Q: The target is an ECF-subfamily RNA polymerase sigma-70 factor from Sporomusaceae: MMEVVIPALTEELSTIIQQAMTGDKTAFSKLVWRYKDHIINIAFGVVGNAQDAEDIAQEAFLKAYLSINRLTSANAFYRWLVKITVNLSIDKKTANSLGRIQPLESALPLSNPAQSPELVAVQKEQQRLVLAALEQLTLEQRTVWVLYEFQELPYNEIGQILNIPLGTVKSRISAARSRLREILAPERL

The starting design is a 67-residue minibinder: MSEYEKLLEEMKEIAINNPGMTFSKFAKELIKEAKKRGFSPEDIEQLMLQGFIIWVLFPPEYDDDDQ

This is the structural model for those sequences.
Amino acid sequence: MMEVVIPALTEELSTIIQQAMTGDKTAFSKLVWRYKDHIINIAFGVVGNAQDAEDIAQEAFLKAYLSINRLTSANAFYRWLVKITVNLSIDKKTANSLGRIQPLESALPLSNPAQSPELVAVQKEQQRLVLAALEQLTLEQRTVWVLYEFQELPYNEIGQILNIPLGTVKSRISAARSRLREILAPERL
Amino acid sequence: MSEYEKLLEEMKEIAINNPGMTFSKFAKELIKEAKKRGFSPEDIEQLMLQGFIIWVLFPPEYDDDDQ
Repeated sequence: MMEVVIPALTEELSTIIQQAMTGDKTAFSKLVWRYKDHIINIAFGVVGNAQDAEDIAQEAFLKAYLSINRLTSANAFYRWLVKITVNLSIDKKTANSLGRIQPLESALPLSNPAQSPELVAVQKEQQRLVLAALEQLTLEQRTVWVLYEFQELPYNEIGQILNIPLGTVKSRISAARSRLREILAPERL
Repeated sequence: MSEYEKLLEEMKEIAINNPGMTFSKFAKELIKEAKKRGFSPEDIEQLMLQGFIIWVLFPPEYDDDDQ
């Protein structure tokens, strides 16, 4: 199923976060279960490698576990966890070459078209073109693109996560789209 | 025009008319319409790849003299 779902901050979820902030291990385990897929998708969007993305997610949750008592509000939990994840992802990407990206899978269910070999071949070629285009973005452009276009974070939250001005967030998103337009157009010679 | 091509043209119009729409929202609309029209999961995956290209390319950047 192709979807990007961010868990809504319900009263129940806020209570679980508050319990985890006081050291409740069971509450923290519930947070891991609820946010794991989102965090893996963010990491994958930055590093482009599924194994690295899972390793990053595990490390992010460990760091969060060790420092969640410093959080001042349950409302800040998701942004705070995303910041940890993005920082780890950038560090990993800086150390490694860019791997394969699945931004369409974090918003799209491209995981396994089980059937037609002809359809699979066409989908793989289109996927290759899209991933190749995304690989040509700078790390900075790709990071803001993932957070804005796929994770739907508002500009100001992206700025806080990345510690950059709002105007820089906007210009990086615009530059990323302009670059993708150059790469993908014209579709016909 | 096939139902496949009709949907892609409609999504092109959505992208043109909603220049601030994130890809996530665009993708959700495309999936919703494709399911309503009975497309297979395999067709929906191909529609989404072509939809991404449409969403990137449309609308064209504006040359606006508002200021």

Where do they meet?

A: The binder's helix 3 lays Phe52, Trp55, Val56 and Leu57 against a largely hydrophobic target surface around Val130, Trp145, Leu180 and Leu184, bordered by Arg177 and Arg181. Helix 2 meets target Glu149, Phe150 and Glu152. All structures and binding outcomes here are computational estimates, not measurements.

Q: What does Val56→Glu + Leu57→Asp do to the binder?

A: Both original residues rest against target Arg181 and Leu184. Computed binding goes down sharply, and no reliable bound arrangement emerges. Burying carboxylates on this greasy patch probably costs more than the nearby arginines repay.

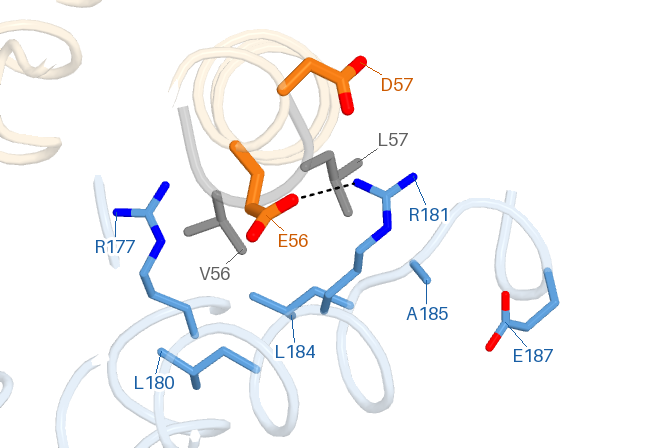
Val56→Glu + Leu57→Asp, with old side chains gray, new ones orange, and target residues, including Arg181 and Leu184, blue. Here and below, any dashes link polar atoms that lie close in one sampled model; the description keeps to bonds found in a majority of the models.

Q: And Ile44→Val + Glu45→Asp + Phe58→Ser?

A: Of these helix 3 residues, only Phe58 engages the target, through a backbone hydrogen bond to Arg177. The variant is predicted to be neutral, so the start remains the incumbent, the best design so far. The binder shifts, and Ser58 bonds to target Arg177 and Arg181 while binder Pro59 loses its bond. Gains and losses may cancel.

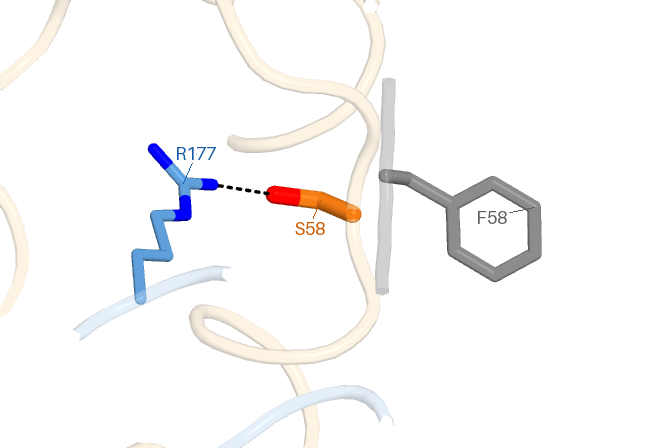
Phe58→Ser beside target Arg177.

Q: What about Glu42→Leu + Leu57→Ser + Phe58→Met?

A: Glu42 has no lasting contact, Leu57 lies against target Arg181, Leu184 and Ala185, and Phe58 makes its backbone bond. This variant is inferior by the score and cannot be placed confidently. Losing leucine's nonpolar bulk is a plausible cause.

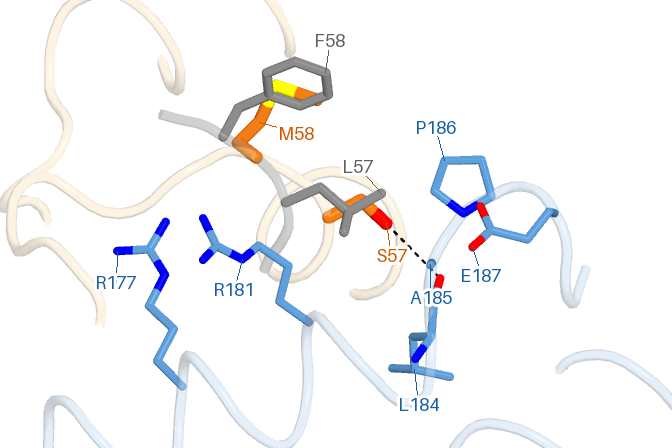
Leu57→Ser + Phe58→Met near target Arg177, Arg181 and Leu184.

Q: How does Val56→Asp + Glu61→Asn fare?

A: Val56 nestles among target Leu180, Arg181 and Leu184, while Glu61, in the following loop, hydrogen-bonds to target Ser178. The pair is predicted to destabilize the complex. The binding mode becomes uncertain, again suggesting that position 56 tolerates an acid poorly.

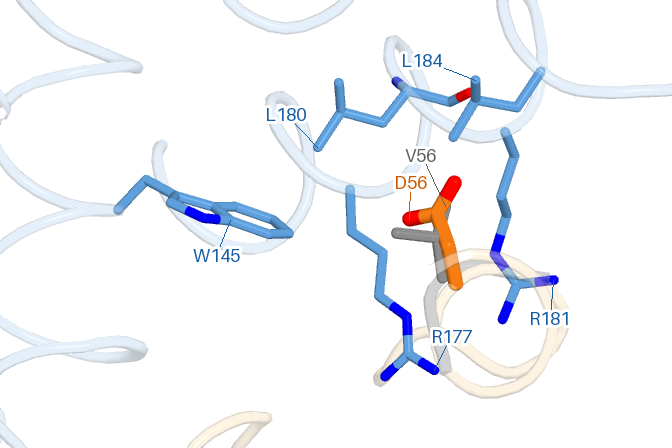
Val56→Asp, overlaid on the earlier design's pose, near target Trp145, Leu180 and Leu184.

Q: What of Ile31→Val + Ile53→Leu + Leu57→Val?

A: Ile31 in helix 2 has no steady partner, Ile53 grazes target Val130, and Leu57 covers target Leu184. Computed binding goes down, with no dependable pose. All three stay hydrophobic, so shape may matter, as may valine's weaker preference for helices.

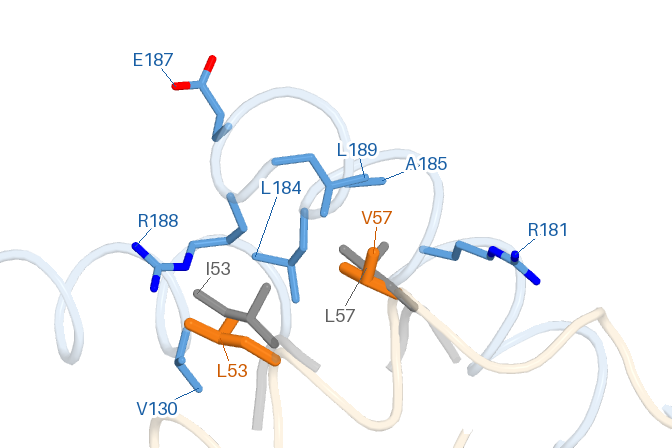
Ile53→Leu + Leu57→Val near target Val130, Arg181 and Leu184.

Q: And Phe23→Tyr + Gln46→Asn?

A: Phe23 in helix 2 touches target Phe150 and makes a backbone bond to Glu149; Gln46 in helix 3 skims target Gln123 and Gln126. The variant is predicted to be beneficial and becomes the incumbent. Tyr23 keeps those contacts and also leans on target Glu149, while Asn46 settles against Gln123. Closer packing at either position could be responsible.

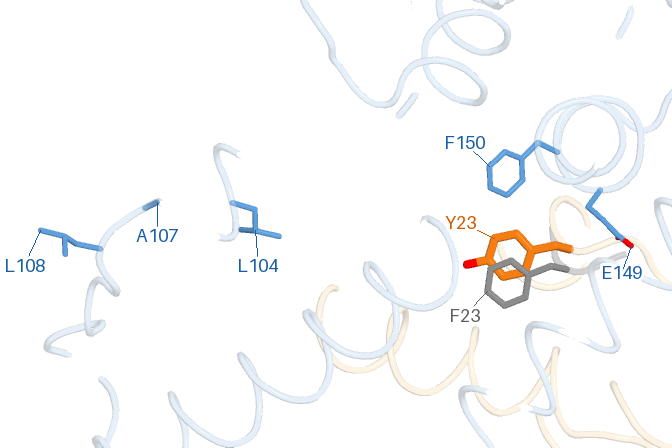
Phe23→Tyr with target Leu108, Glu149 and Phe150.

Q: What happens with Met48→Leu + Leu49→Tyr + Pro59→Asn?

A: In helix 3, Met48 lacks a steady contact and Leu49 meets target Gln127; loop residue Pro59 has a backbone bond to target Arg181. Computed binding goes up, and all three are carried forward. In a shifted pose, Tyr49 spans target Gln127, Val130 and Leu131, and Asn59 adds bonds to Arg177 as binder Trp55 and Phe58 lose theirs. Binder Phe52 and Ile53 gain target Phe150 and Leu184, respectively. Broader hydrophobic coverage probably helps.

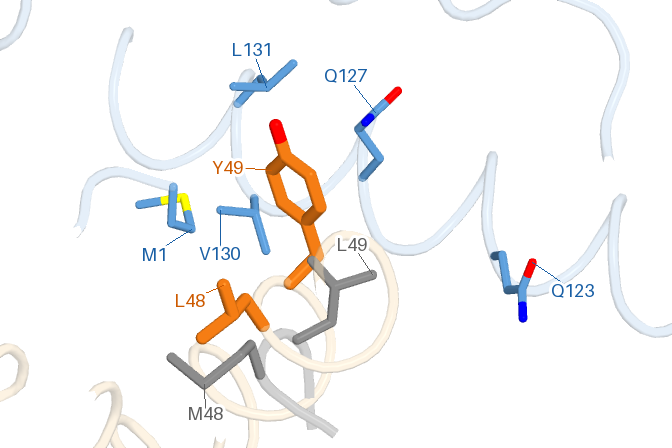
Met48→Leu + Leu49→Tyr near target Gln127, Val130 and Leu131.

Q: How about Asp43→Asn + Tyr49→Asp?

A: Asp43 makes no regular contact, whereas Tyr49 covers that stretch of target helix. The pair is predicted to be strongly deleterious. Asp49 retains target Gln127 but loses Val130 and Leu131, and the new packing by binder Phe52 and Ile53 disappears. A short acid seems a poor substitute for the ring.

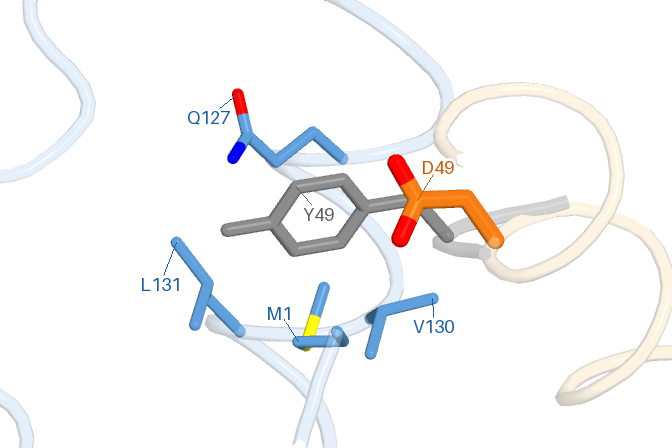
Tyr49→Asp facing target Gln127, Val130 and Leu131.

Q: And Ser24→Leu + Lys25→Arg + Tyr49→Arg?

A: In helix 2, Ser24 hydrogen-bonds to target Glu152 and Lys25 brushes it; Tyr49 sits as before. By the score, the variant is inferior. Arg25 gains a salt bridge to target Glu152, but binder Lys28 loses its own, and the serine's side-chain bond goes. Arg49 misses target Val130 and Leu131, so lost nonpolar packing may again contribute.

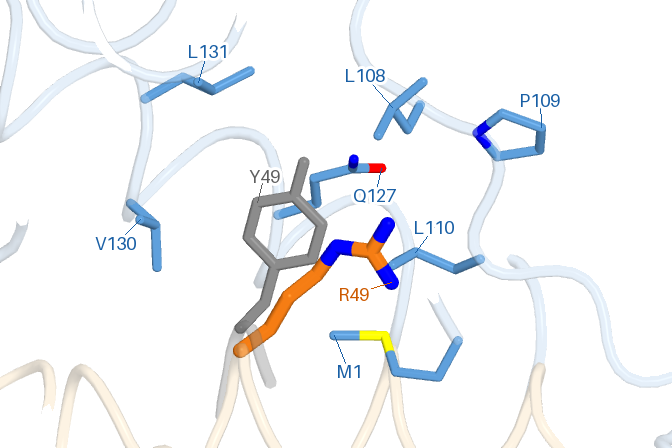
Tyr49→Arg with target Gln127, Val130 and Leu131.

Q: What does Thr22→Ile + Trp55→Gln do?

A: Thr22, in the loop before helix 2, contacts target Tyr148 and Glu152; Trp55 lies against target Trp145, Glu149 and Arg177. Together the replacements are predicted to stabilize the complex, giving a new incumbent. Ile22 adds target Glu149, Gln55 makes only glancing contact, and Asn59 releases target Arg177. Binder Tyr23, Tyr49 and Phe52 now reach target Met2. The added packing may outweigh the lost tryptophan, though neither replacement is tested alone.

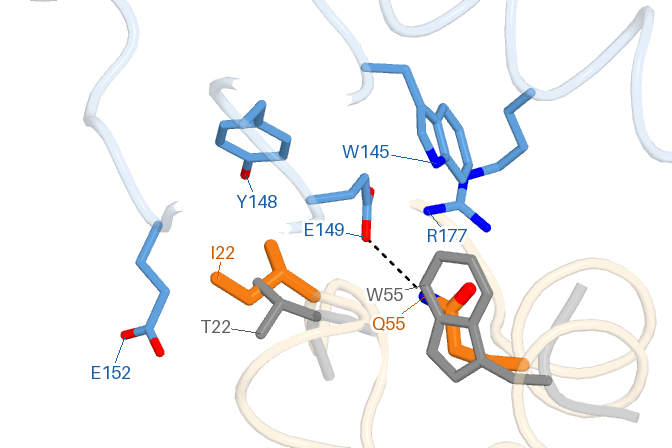
Thr22→Ile + Trp55→Gln near target Trp145, Tyr148, Glu149 and Glu152.

Q: What about Lys25→Asn + Gln50→Phe?

A: Lys25 scarcely reaches target Glu152, and Gln50 in helix 3 rests on target Gln126. Computed binding goes down. The contacts stay essentially the same and offer no explanation.

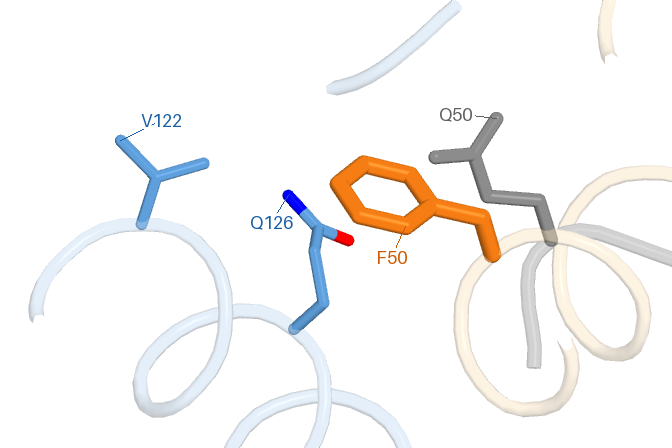
Gln50→Phe beside target Val122 and Gln126.

Q: And Leu48→Tyr + Gln50→Thr + Glu61→Gly?

A: Leu48 grazes target Met2 and Glu3, Gln50 meets target Gln126, and Glu61 now lies against target Arg177. This variant is far inferior by the score. Tyr48 presses onto Met2 and Glu3, binder Tyr23 and Phe52 lose Met2, and Thr50 and Gly61 hardly engage. The tyrosine may displace useful packing while the smaller residues surrender contact.

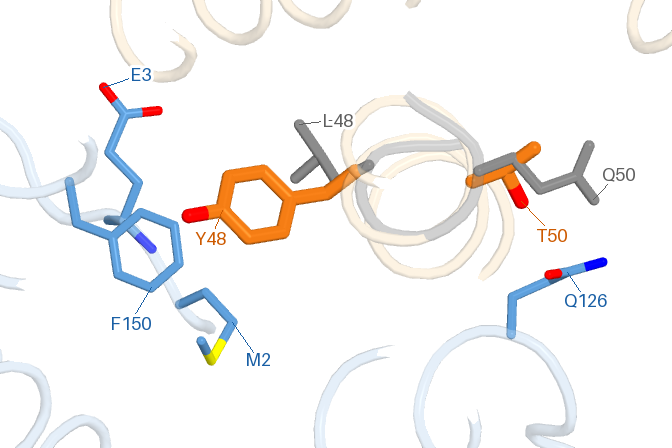
Leu48→Tyr + Gln50→Thr near target Met2, Glu3 and Gln126.

Q: How does Ile53→Pro + Leu57→Phe fare?

A: Ile53 sits on target Val130 and Leu184, and Leu57 on target Arg181 and Leu184. The pair is predicted to destabilize the complex severely, and no convincing pose remains. Proline, lacking a backbone amide hydrogen, probably disrupts helix 3; phenylalanine may also fit badly.

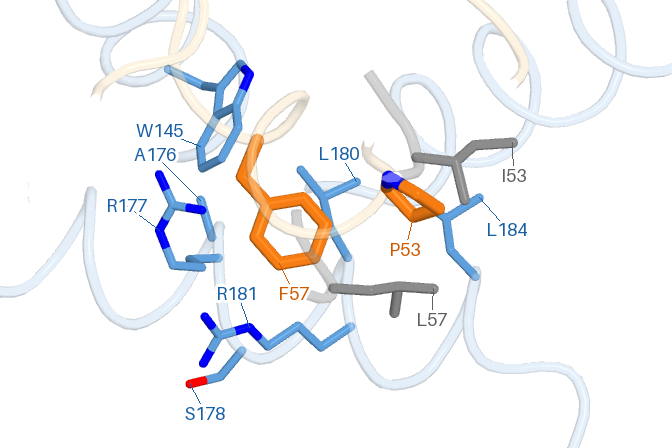
Ile53→Pro + Leu57→Phe, overlaid on the earlier design's pose, near target Leu180, Arg181 and Leu184.

Q: What of Tyr23→Asn + Ile31→Lys?

A: Tyr23 contacts target Met2 and Phe150, and Ile31 now touches target Glu3. The change is predicted to be deleterious. Asn23 keeps the backbone bond to target Glu149 and Lys31 forms a salt bridge with Glu3, but binder positions 23, 49 and 52 all lose Met2. An ion pair may not compensate for aromatic packing around methionine.

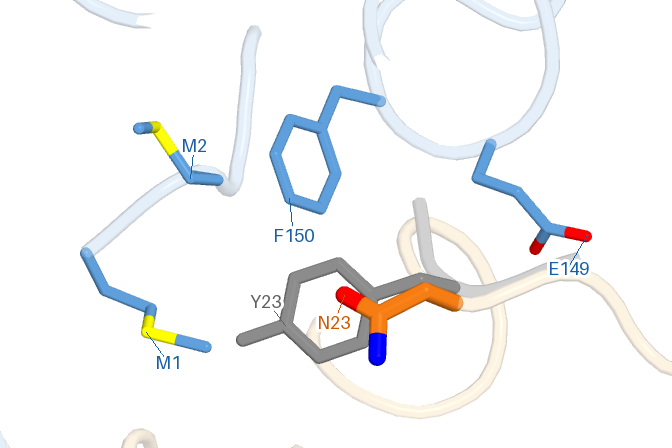
Tyr23→Asn with target Met2, Glu149 and Phe150.

Q: And Ile22→Leu + Glu61→Tyr?

A: Ile22 lies across target Tyr148, Glu149 and Glu152, with Glu61 against target Arg177. Here computed binding goes down. Tyr61 adds a hydrogen bond to target Tyr155, but Leu22 loses target Glu149, and binder Phe52 loses target Leu134. Isoleucine's branching may fit better, although either replacement could be at fault.

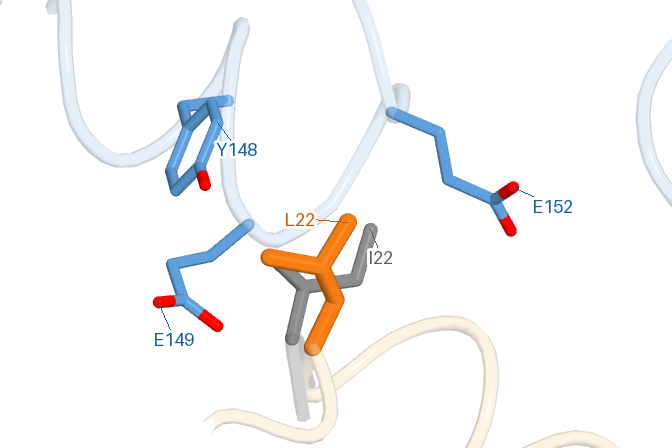
Ile22→Leu beside target Tyr148, Glu149 and Glu152.

Q: What happens with Phe52→Leu + Glu61→His?

A: Phe52 is surrounded by target Met2, Val130, Leu134, Trp145, Phe150 and Leu184, and Glu61 still meets target Arg177. The variant is predicted to be highly deleterious. Leu52 holds only Phe150, and His61 finds no steady partner. Leucine is probably too small to fill the pocket.

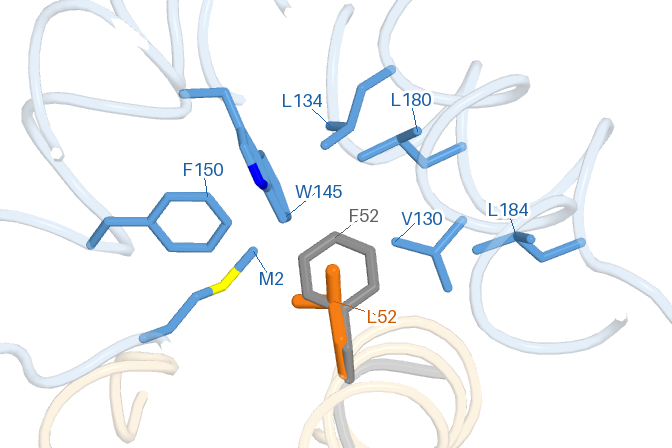
Phe52→Leu among target Val130, Leu134, Trp145, Phe150 and Leu184.

Q: Which design comes out best overall?

A: The one carrying Thr22→Ile + Phe23→Tyr + Gln46→Asn + Met48→Leu + Leu49→Tyr + Trp55→Gln + Pro59→Asn. It is far superior to the start by the score, with a confidently predicted interface. Its sequence is: MSEYEKLLEEMKEIAINNPGMIYSKFAKELIKEAKKRGFSPEDIENLLYQGFIIQVLFNPEYDDDDQ

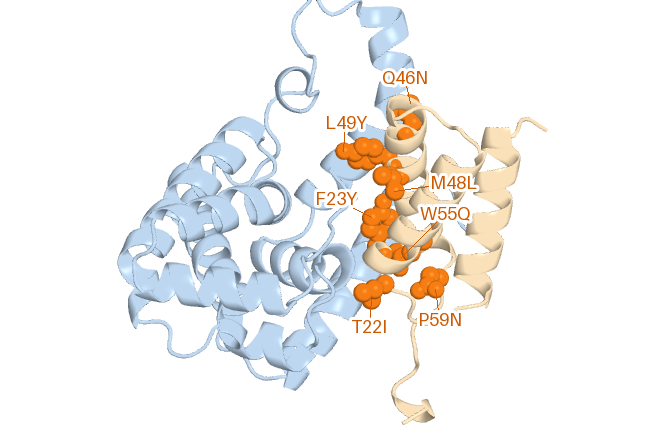
The final complex, with the target pale blue, the binder pale orange, and side chains that differ from the start as orange spheres.

Q: What does this target want from a binder?

A: The predictions favor an intact helix 3 with a hydrophobic face: Phe52 in the pocket lined by target Trp145 and Phe150, Tyr49 over target Gln127 and Val130, and aliphatic Ile53, Val56 and Leu57 around target Leu184. Position 55 need not be aromatic.

Around helix 2, they favor branched Ile22, aromatic Tyr23 near target Met2 and Phe150, and Ser24 and Lys28 as hydrogen-bond and salt-bridge partners for target Glu152.

They disfavor charge at binder position 49, acids at 56 or 57, proline at 53, smaller side chains at 23 or 52, and reshaping Leu57. Because the replacements come in groups, these individual preferences remain inferences, but a new polar contact repeatedly fails to rescue computed binding when hydrophobic packing is lost.